An arginine stands out from one strand of the thiamine biosynthesis protein ThiS from Polyangiaceae, offering a positive charge beside a largely hydrophobic patch. This protein is our target, and the binder is a nanobody.

Target: MVVIELYGVARLRAGHDHVEVEASSLGEAIQALGARCPALSPHVVEGPRLSPSYLVAVNGRHLTADPDTPLAEGDVVVLLSADAGG

Starting nanobody: QVQLQESGGGLVAAGGSLRLSCAASGNIDSISITGWYRQAPGKERELVASISPDGDTDYADSVKGRFTISRDNAKNTVYLAMASLKPEDTAVYYCAALEFRGGGGYGRYESVSQYWGQGTQVTVSS

A model of the two together, with the target as the first chain:
């Protein structure tokens, strides 16, 4: 299981702090998140793709936008809406 | 609070080089990941490069081999060295940092905060 932690607008739209999914890649995790939380489509997720307005960090150590990013059992994916820059 | 300040942008001819700096100040004790994003006119913001607290780096495919991210922990400053610049690299470059507070592991952070600089313009002329 991979844990997806939701913050900000994604947390509000999904109604959950986190979701556990089976996934071996970021794209699989995003697709599973959309299936579990339909309210996130299409503004946050669309299939295996995350809106470019979102930041993704894996295990608090790796920023990524690549859906082919590998994920392992017990990984934590942090998902939050990027604040608009000034 | 944390403040991020970018510097080092400007106008440069194609094939040239620039080095951007992102200096962090304020209550910076929990800053974890720092990265550079860019946004060209009419395009969406994209991740360019990131550096972890341990020094692990990651790059967008479009900049691999040309850009290098590095960190000076004594100065709380992250750098983006940009070489072999192309007109396609023209954008506003933003520094961003994430702060993770509380636990780790499954669903355990009490908060995740993000901080952004104001941006620095890079213009590459052909």
């Amino acid at each position: 299981m991979v844990v997806i932690e939701l913050y900000g607008v994604a947390r509000l739209r999904a109604g959950h702090d986190h979701v556990e999914v089976e996934a071996s890649s970021l794209g699989e995790a995003i697709q599973a998140l959309g299936a579990r939380c339909p309210a996130l489509s299409p503004h946050v997720v669309e299939g295996p793709r995350l809106s470019p307005s979102y930041l993704v960090a894996v295990n608090g150590r790796h920023l990524t936008a690549d859906p082919d990013t590998p994920l392992a059992e017990g990984d934590v994916v942090v998902l939050l809406s990027a604040d608009a820059g000034g | 609070q944390v403040q991020l300040q970018e510097s080092g942008g400007g106008l440069v001819a194609a094939g040239g080089s620039l080095r951007l700096s992102c200096a962090a100040s304020g209550n910076i004790d929990s800053i974890s990941i720092t990265g550079w994003y860019r946004q060209a006119p009419g395009k969406e913001r994209e991740l360019v490069a990131s550096i972890s607290p341990d020094g692990d780096t990651d790059y967008a495919d479009s900049v691999k081999g040309r850009f290098t991210i590095s960190r000076d922990n004594a100065k709380n400053t992250v750098y983006l060295a940009m070489a072999s610049l192309k007109p396609e690299d023209t954008a506003v470059y933003y520094c961003a940092a994430l702060e993770f507070r509380g636990g780790g592991g499954y669903g355990r952070y009490e908060s995740v905060s993000q901080y952004w600089g104001q941006g620095t313009q890079v213009t590459v002329s052909s």

All structures and binding outcomes here are computed, not measured. Numbering is sequential along each chain, with no antibody scheme.

Initially, the nanobody's CDR2 pairs with that arginine, R61, while CDR3 lies across target Y7, V78 and L80. Each trial mutates the incumbent, the best design so far.

## Trial 1: positions 32 and 109

Are S to A at position 32 (CDR1) and Y to W at position 109 (CDR3) a predicted upgrade?

Result: No, a sideways move. Alanine gives up serine's hydrogen bond to the target's G60 backbone. Tryptophan keeps the backbone bond to target Y7 but loses tyrosine's packing on Y7 and V78. The lost contacts don't explain the tie.

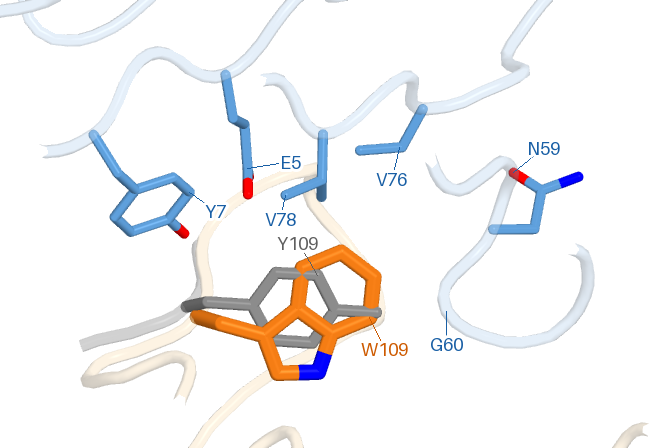
Y to W at position 109 near target Y7 and V78, with the old side chain gray, the new one orange and target residues blue. In every panel, a dashed line is a polar contact in that particular model; the text counts only contacts that most of the models share.

## Trial 2: position 52

Is the variant with S to W at position 52 (CDR2) predicted to bind worse?

Result: Yes, far worse. Serine only grazes target R61, and with tryptophan the complex has no reliable pose. There is probably too little room for the rings.

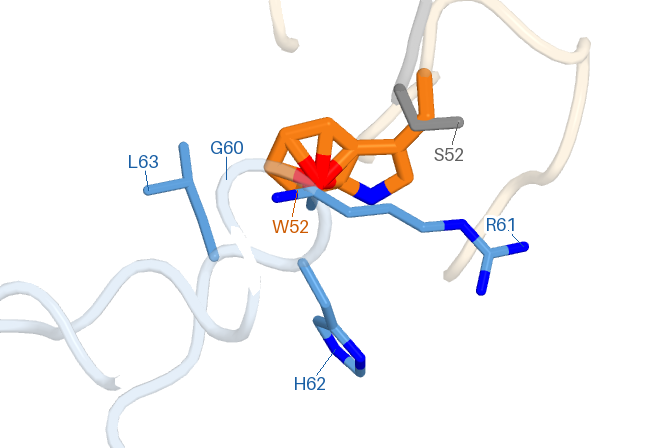
S to W at position 52, beside target R61 and H62.

## Trial 3: positions 33 and 52

Is predicted binding worse or better with I to Y at position 33 (CDR1) and S to R at position 52?

Result: Much worse. Isoleucine rests against target G60, R61 and L63, whereas the variant cannot be placed confidently. Either larger residue could crowd this strand, and arginine may also repel R61.

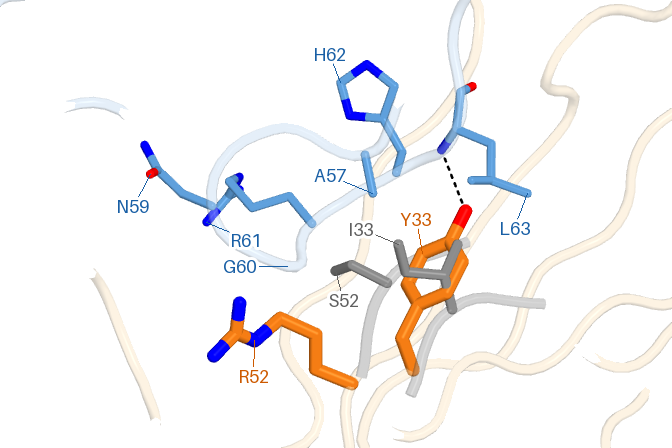
I to Y at position 33 and S to R at position 52, near target G60, R61 and L63.

## Trial 4: positions 98 and 100

How do L to F at position 98 and F to L at position 100, both in CDR3, change predicted binding?

Result: They erode it. The original L98 brushes target L55, A57 and L63, and F100 packs against target G60 and V78. The variant's pose is uncertain, and neither mutation can be blamed alone.

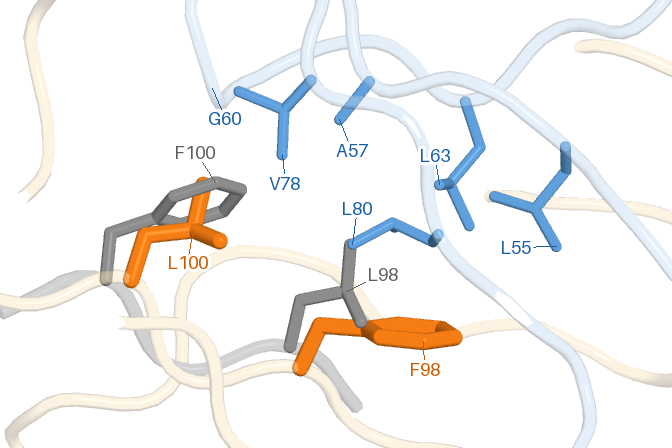
L to F at position 98 and F to L at position 100, near target A57, L63 and V78.

## Trial 5: position 100

What is the predicted effect of F to P at position 100?

Result: Negative. Phenylalanine's contacts with target G60 and V78 give way to an unsettled pose. Proline restricts the backbone and may bend CDR3 unfavorably here.

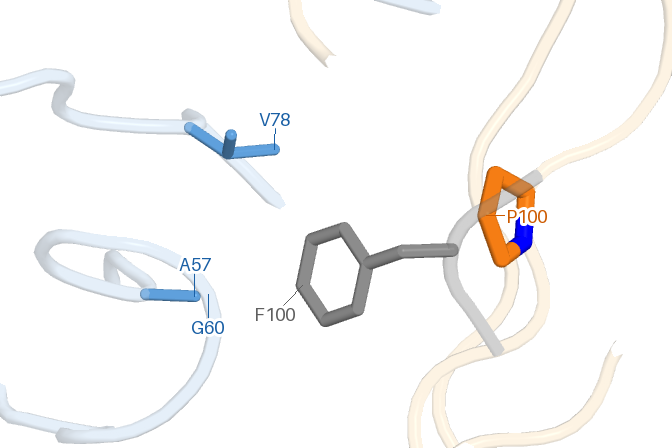
F to P at position 100, near target A57, G60 and V78.

## Trial 6: positions 35 and 54

Are G to R at position 35 (CDR1) and D to M at position 54 (CDR2) a predicted upgrade?

Result: No, a large downgrade. No dependable pose emerges. Methionine cannot replace aspartate's salt bridge to target R61, and arginine may not fit where glycine skims target L63. Either could be responsible.

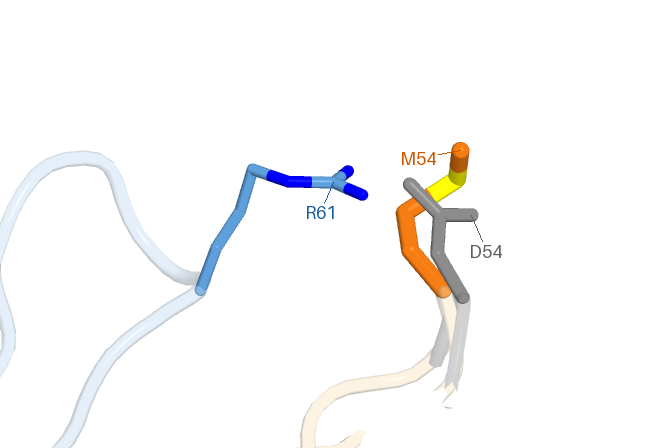
D to M at position 54 beside target R61, with the variant laid onto the earlier design's pose.

## Trial 7: positions 107 and 111

Is the variant with G to F at position 107 and S to A at position 111, both in CDR3, predicted to bind worse?

Result: No, it is about equivalent. Where glycine grazes target E5, phenylalanine packs against E5, D17 and H18, and alanine newly brushes target Y7. Losses elsewhere, including the nanobody's V112 against target L80, may offset these gains.

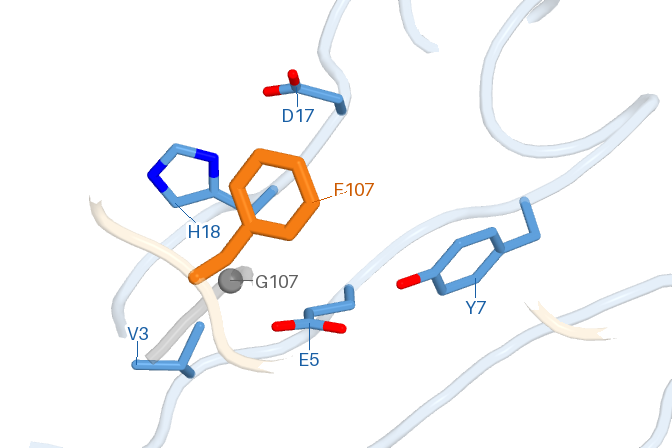
G to F at position 107, near target E5, D17 and H18.

## Trial 8: positions 53 and 106

Is predicted binding worse or better with P to S at position 53 (CDR2) and Y to F at position 106 (CDR3)?

Result: Better, and both carry into a new incumbent. Position 53 has no steady contact either way, while 106 trades faint contact with target E5 and V76 for faint contact with V3.

The benefit may be indirect. Although some contacts disappear, the nanobody's D56 now meets target H62, its D58 hydrogen-bonds to the target's L63 backbone, and its L98 reaches target L80.

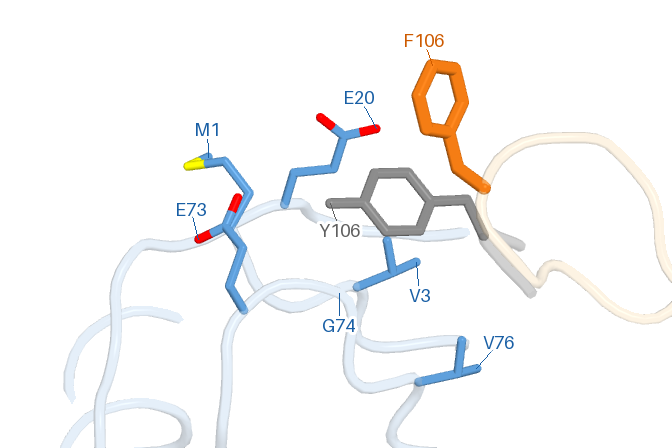
Y to F at position 106, near target V3 and V76.

## Trial 9: positions 98 and 109

How do L to F at position 98 and Y to I at position 109 change predicted binding?

Result: They erode it severely, leaving no trustworthy pose. In the incumbent, L98 sits against target L63 and L80, while Y109 covers target V78 and bonds through its backbone to target E5. Reshaping either side chain could upset that fit.

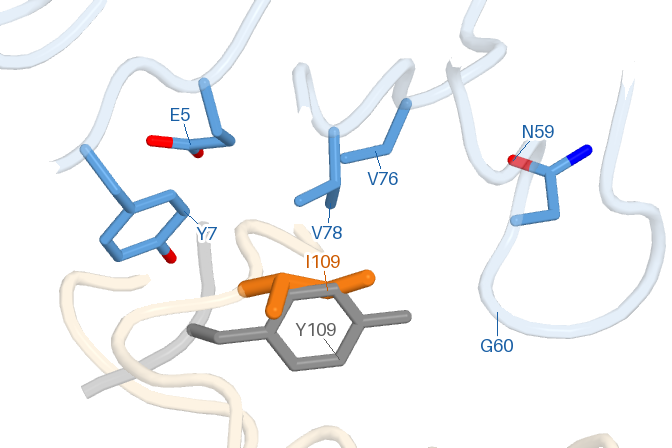
Y to I at position 109, near target E5, Y7 and V78.

## Trial 10: positions 50 and 108

What is the predicted effect of S to I at position 50 (CDR2) and R to D at position 108 (CDR3)?

Result: Strongly negative, with the pose unresolved. Serine fits against target L63, where isoleucine may be too bulky. Arginine lies along target E5 and H18, with a backbone bond to E5, so aspartate could bring like charges together.

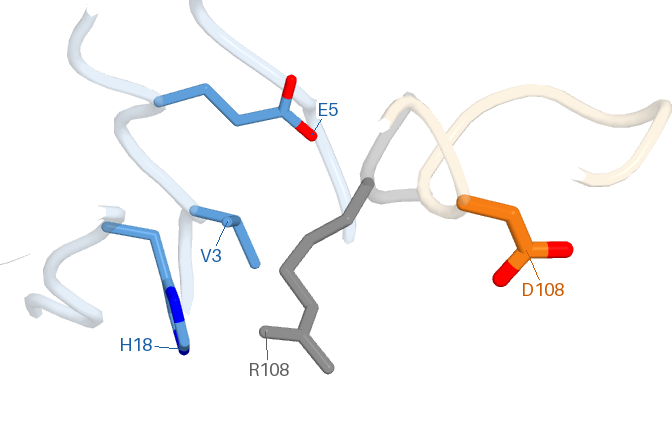
R to D at position 108 near target E5 and H18, with the variant laid onto the earlier design's pose.

## Trial 11: position 107

Is G to P at position 107 a predicted upgrade?

Result: No, a sideways move. Proline packs against target E5, which glycine only brushes. The loop apparently tolerates the stiffer residue, but the incumbent stays.

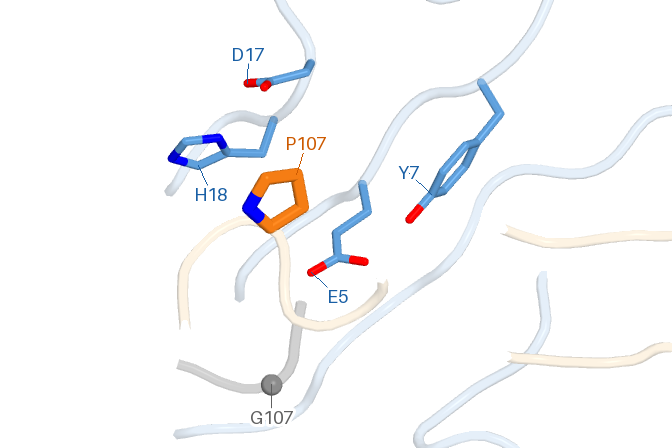
G to P at position 107 near target E5, with the old binder laid onto the new pose.

## Trial 12: positions 56 and 98

Is the variant with D to E at position 56 (CDR2) and L to F at position 98 predicted to bind worse?

Result: Yes, it is worse. Aspartate forms a salt bridge with target R61 and packs against H62. The longer glutamate loses the bridge and only grazes H62, and the nanobody's D58 loses its bond to the target's L63 backbone. Phenylalanine retains leucine's contacts with target L63 and L80, though every variant carrying it has fared poorly.

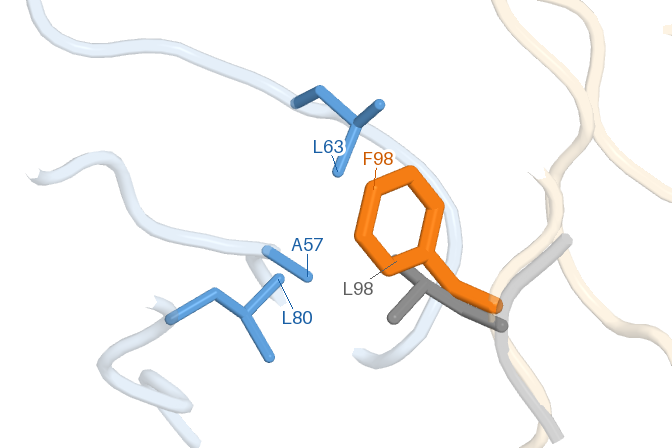
L to F at position 98, near target L63 and L80.

## Trial 13: position 100

Is predicted binding worse or better with F to L at position 100 alone?

Result: Far better, and this becomes the incumbent. Phenylalanine packs against target A57 and G60, while leucine merely skims G60, so the contacts don't explain the gain. Trial 4's loss may have come from its other mutation or the earlier background.

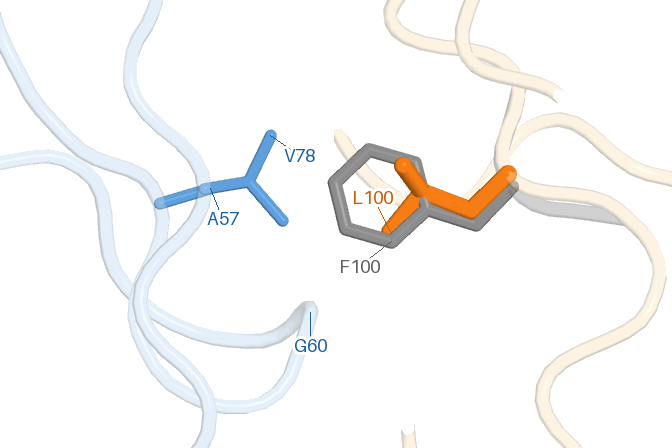
F to L at position 100, near target A57, G60 and V78.

## Trial 14: positions 106 and 112

How do F to W at position 106 and V to L at position 112 (CDR3) change predicted binding?

Result: They weaken it. Tryptophan reaches target H18, where phenylalanine only grazed V76. Leucine keeps valine's contact with target Y7 but trades V78 for L80, perhaps a poorer fit.

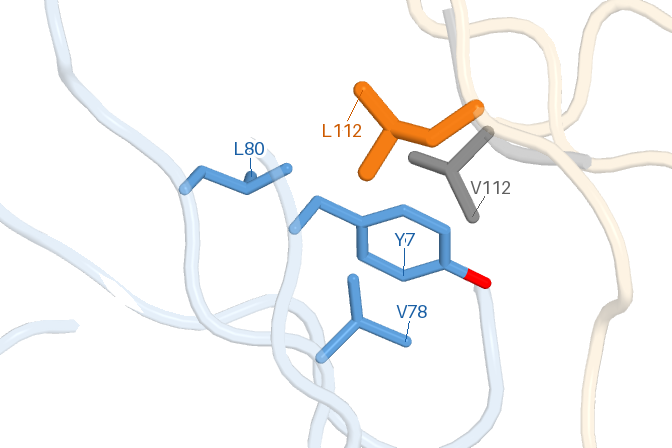
V to L at position 112, near target Y7, V78 and L80.

## Trial 15: positions 58 and 113

What is the predicted effect of D to T at position 58 (CDR2) and S to N at position 113 (CDR3)?

Result: Negative. Threonine still touches target H62 but loses aspartate's hydrogen bonds to H62 and the L63 backbone. That is the likelier cause, since position 113 makes no steady contact either way.

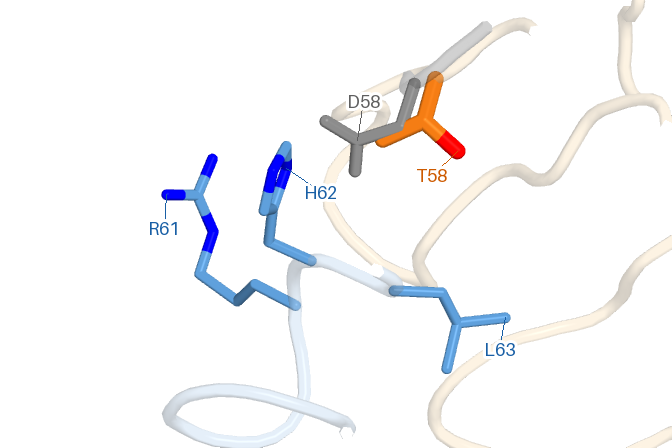
D to T at position 58, beside target H62 and L63.

## Trial 16: positions 106 and 107

Are F to P at position 106 and G to P at position 107 a predicted upgrade?

Result: Yes, an upgrade, and both are kept. Replacing glancing contacts, P106 packs against target H18 and P107 against target E5 and D17. The nanobody's R108 shifts from target H18 to V76. Since P107 alone was neutral earlier, the gain may come from P106 or from the pair stiffening the loop.

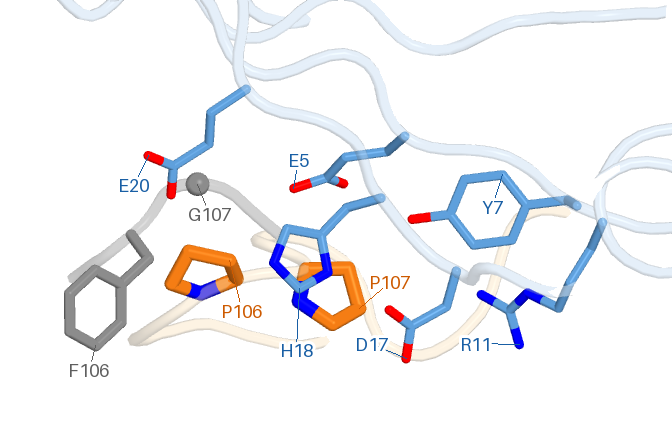
F to P at position 106 and G to P at position 107 near target E5, D17 and H18, with the old binder laid onto the new pose.

## What this target wants

The best design is the one from trial 16, carrying S53, L100, P106 and P107. It has a confidently modelled interface and is predicted to bind far better than the start.

Final nanobody: QVQLQESGGGLVAAGGSLRLSCAASGNIDSISITGWYRQAPGKERELVASISSDGDTDYADSVKGRFTISRDNAKNTVYLAMASLKPEDTAVYYCAALELRGGGGPPRYESVSQYWGQGTQVTVSS

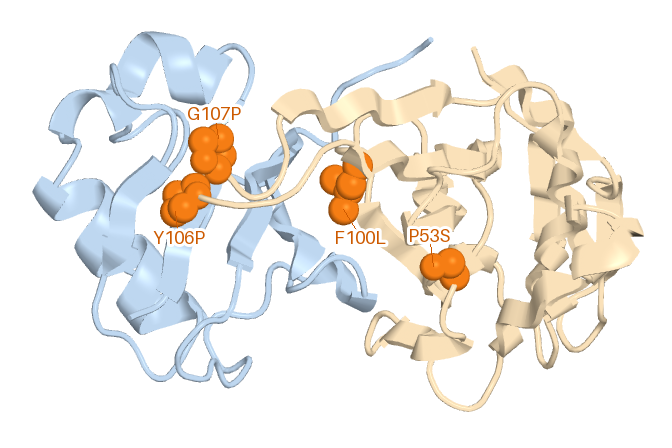
The final complex, with the target pale blue, the nanobody pale orange and side chains that differ from the start as orange spheres.

Around target R61, H62 and L63, the predictions favor short acidic side chains, the nanobody's D54, D56 and D58, alongside hydrophobic I33 and small residues at 35, 50 and 52. Variants adding bulk or positive charge here lose ground, as do those replacing an aspartate, though mostly as paired mutations.

Over target Y7, V78 and L80, they favor the nanobody's L98, Y109 and V112, with leucine rather than phenylalanine or proline at 100. Near target E5, D17 and H18, they favor prolines at 106 and 107, followed by backbone hydrogen bonds from R108 and Y109. Phenylalanine at 98 and aspartate at 108 look best avoided, although neither is tested alone.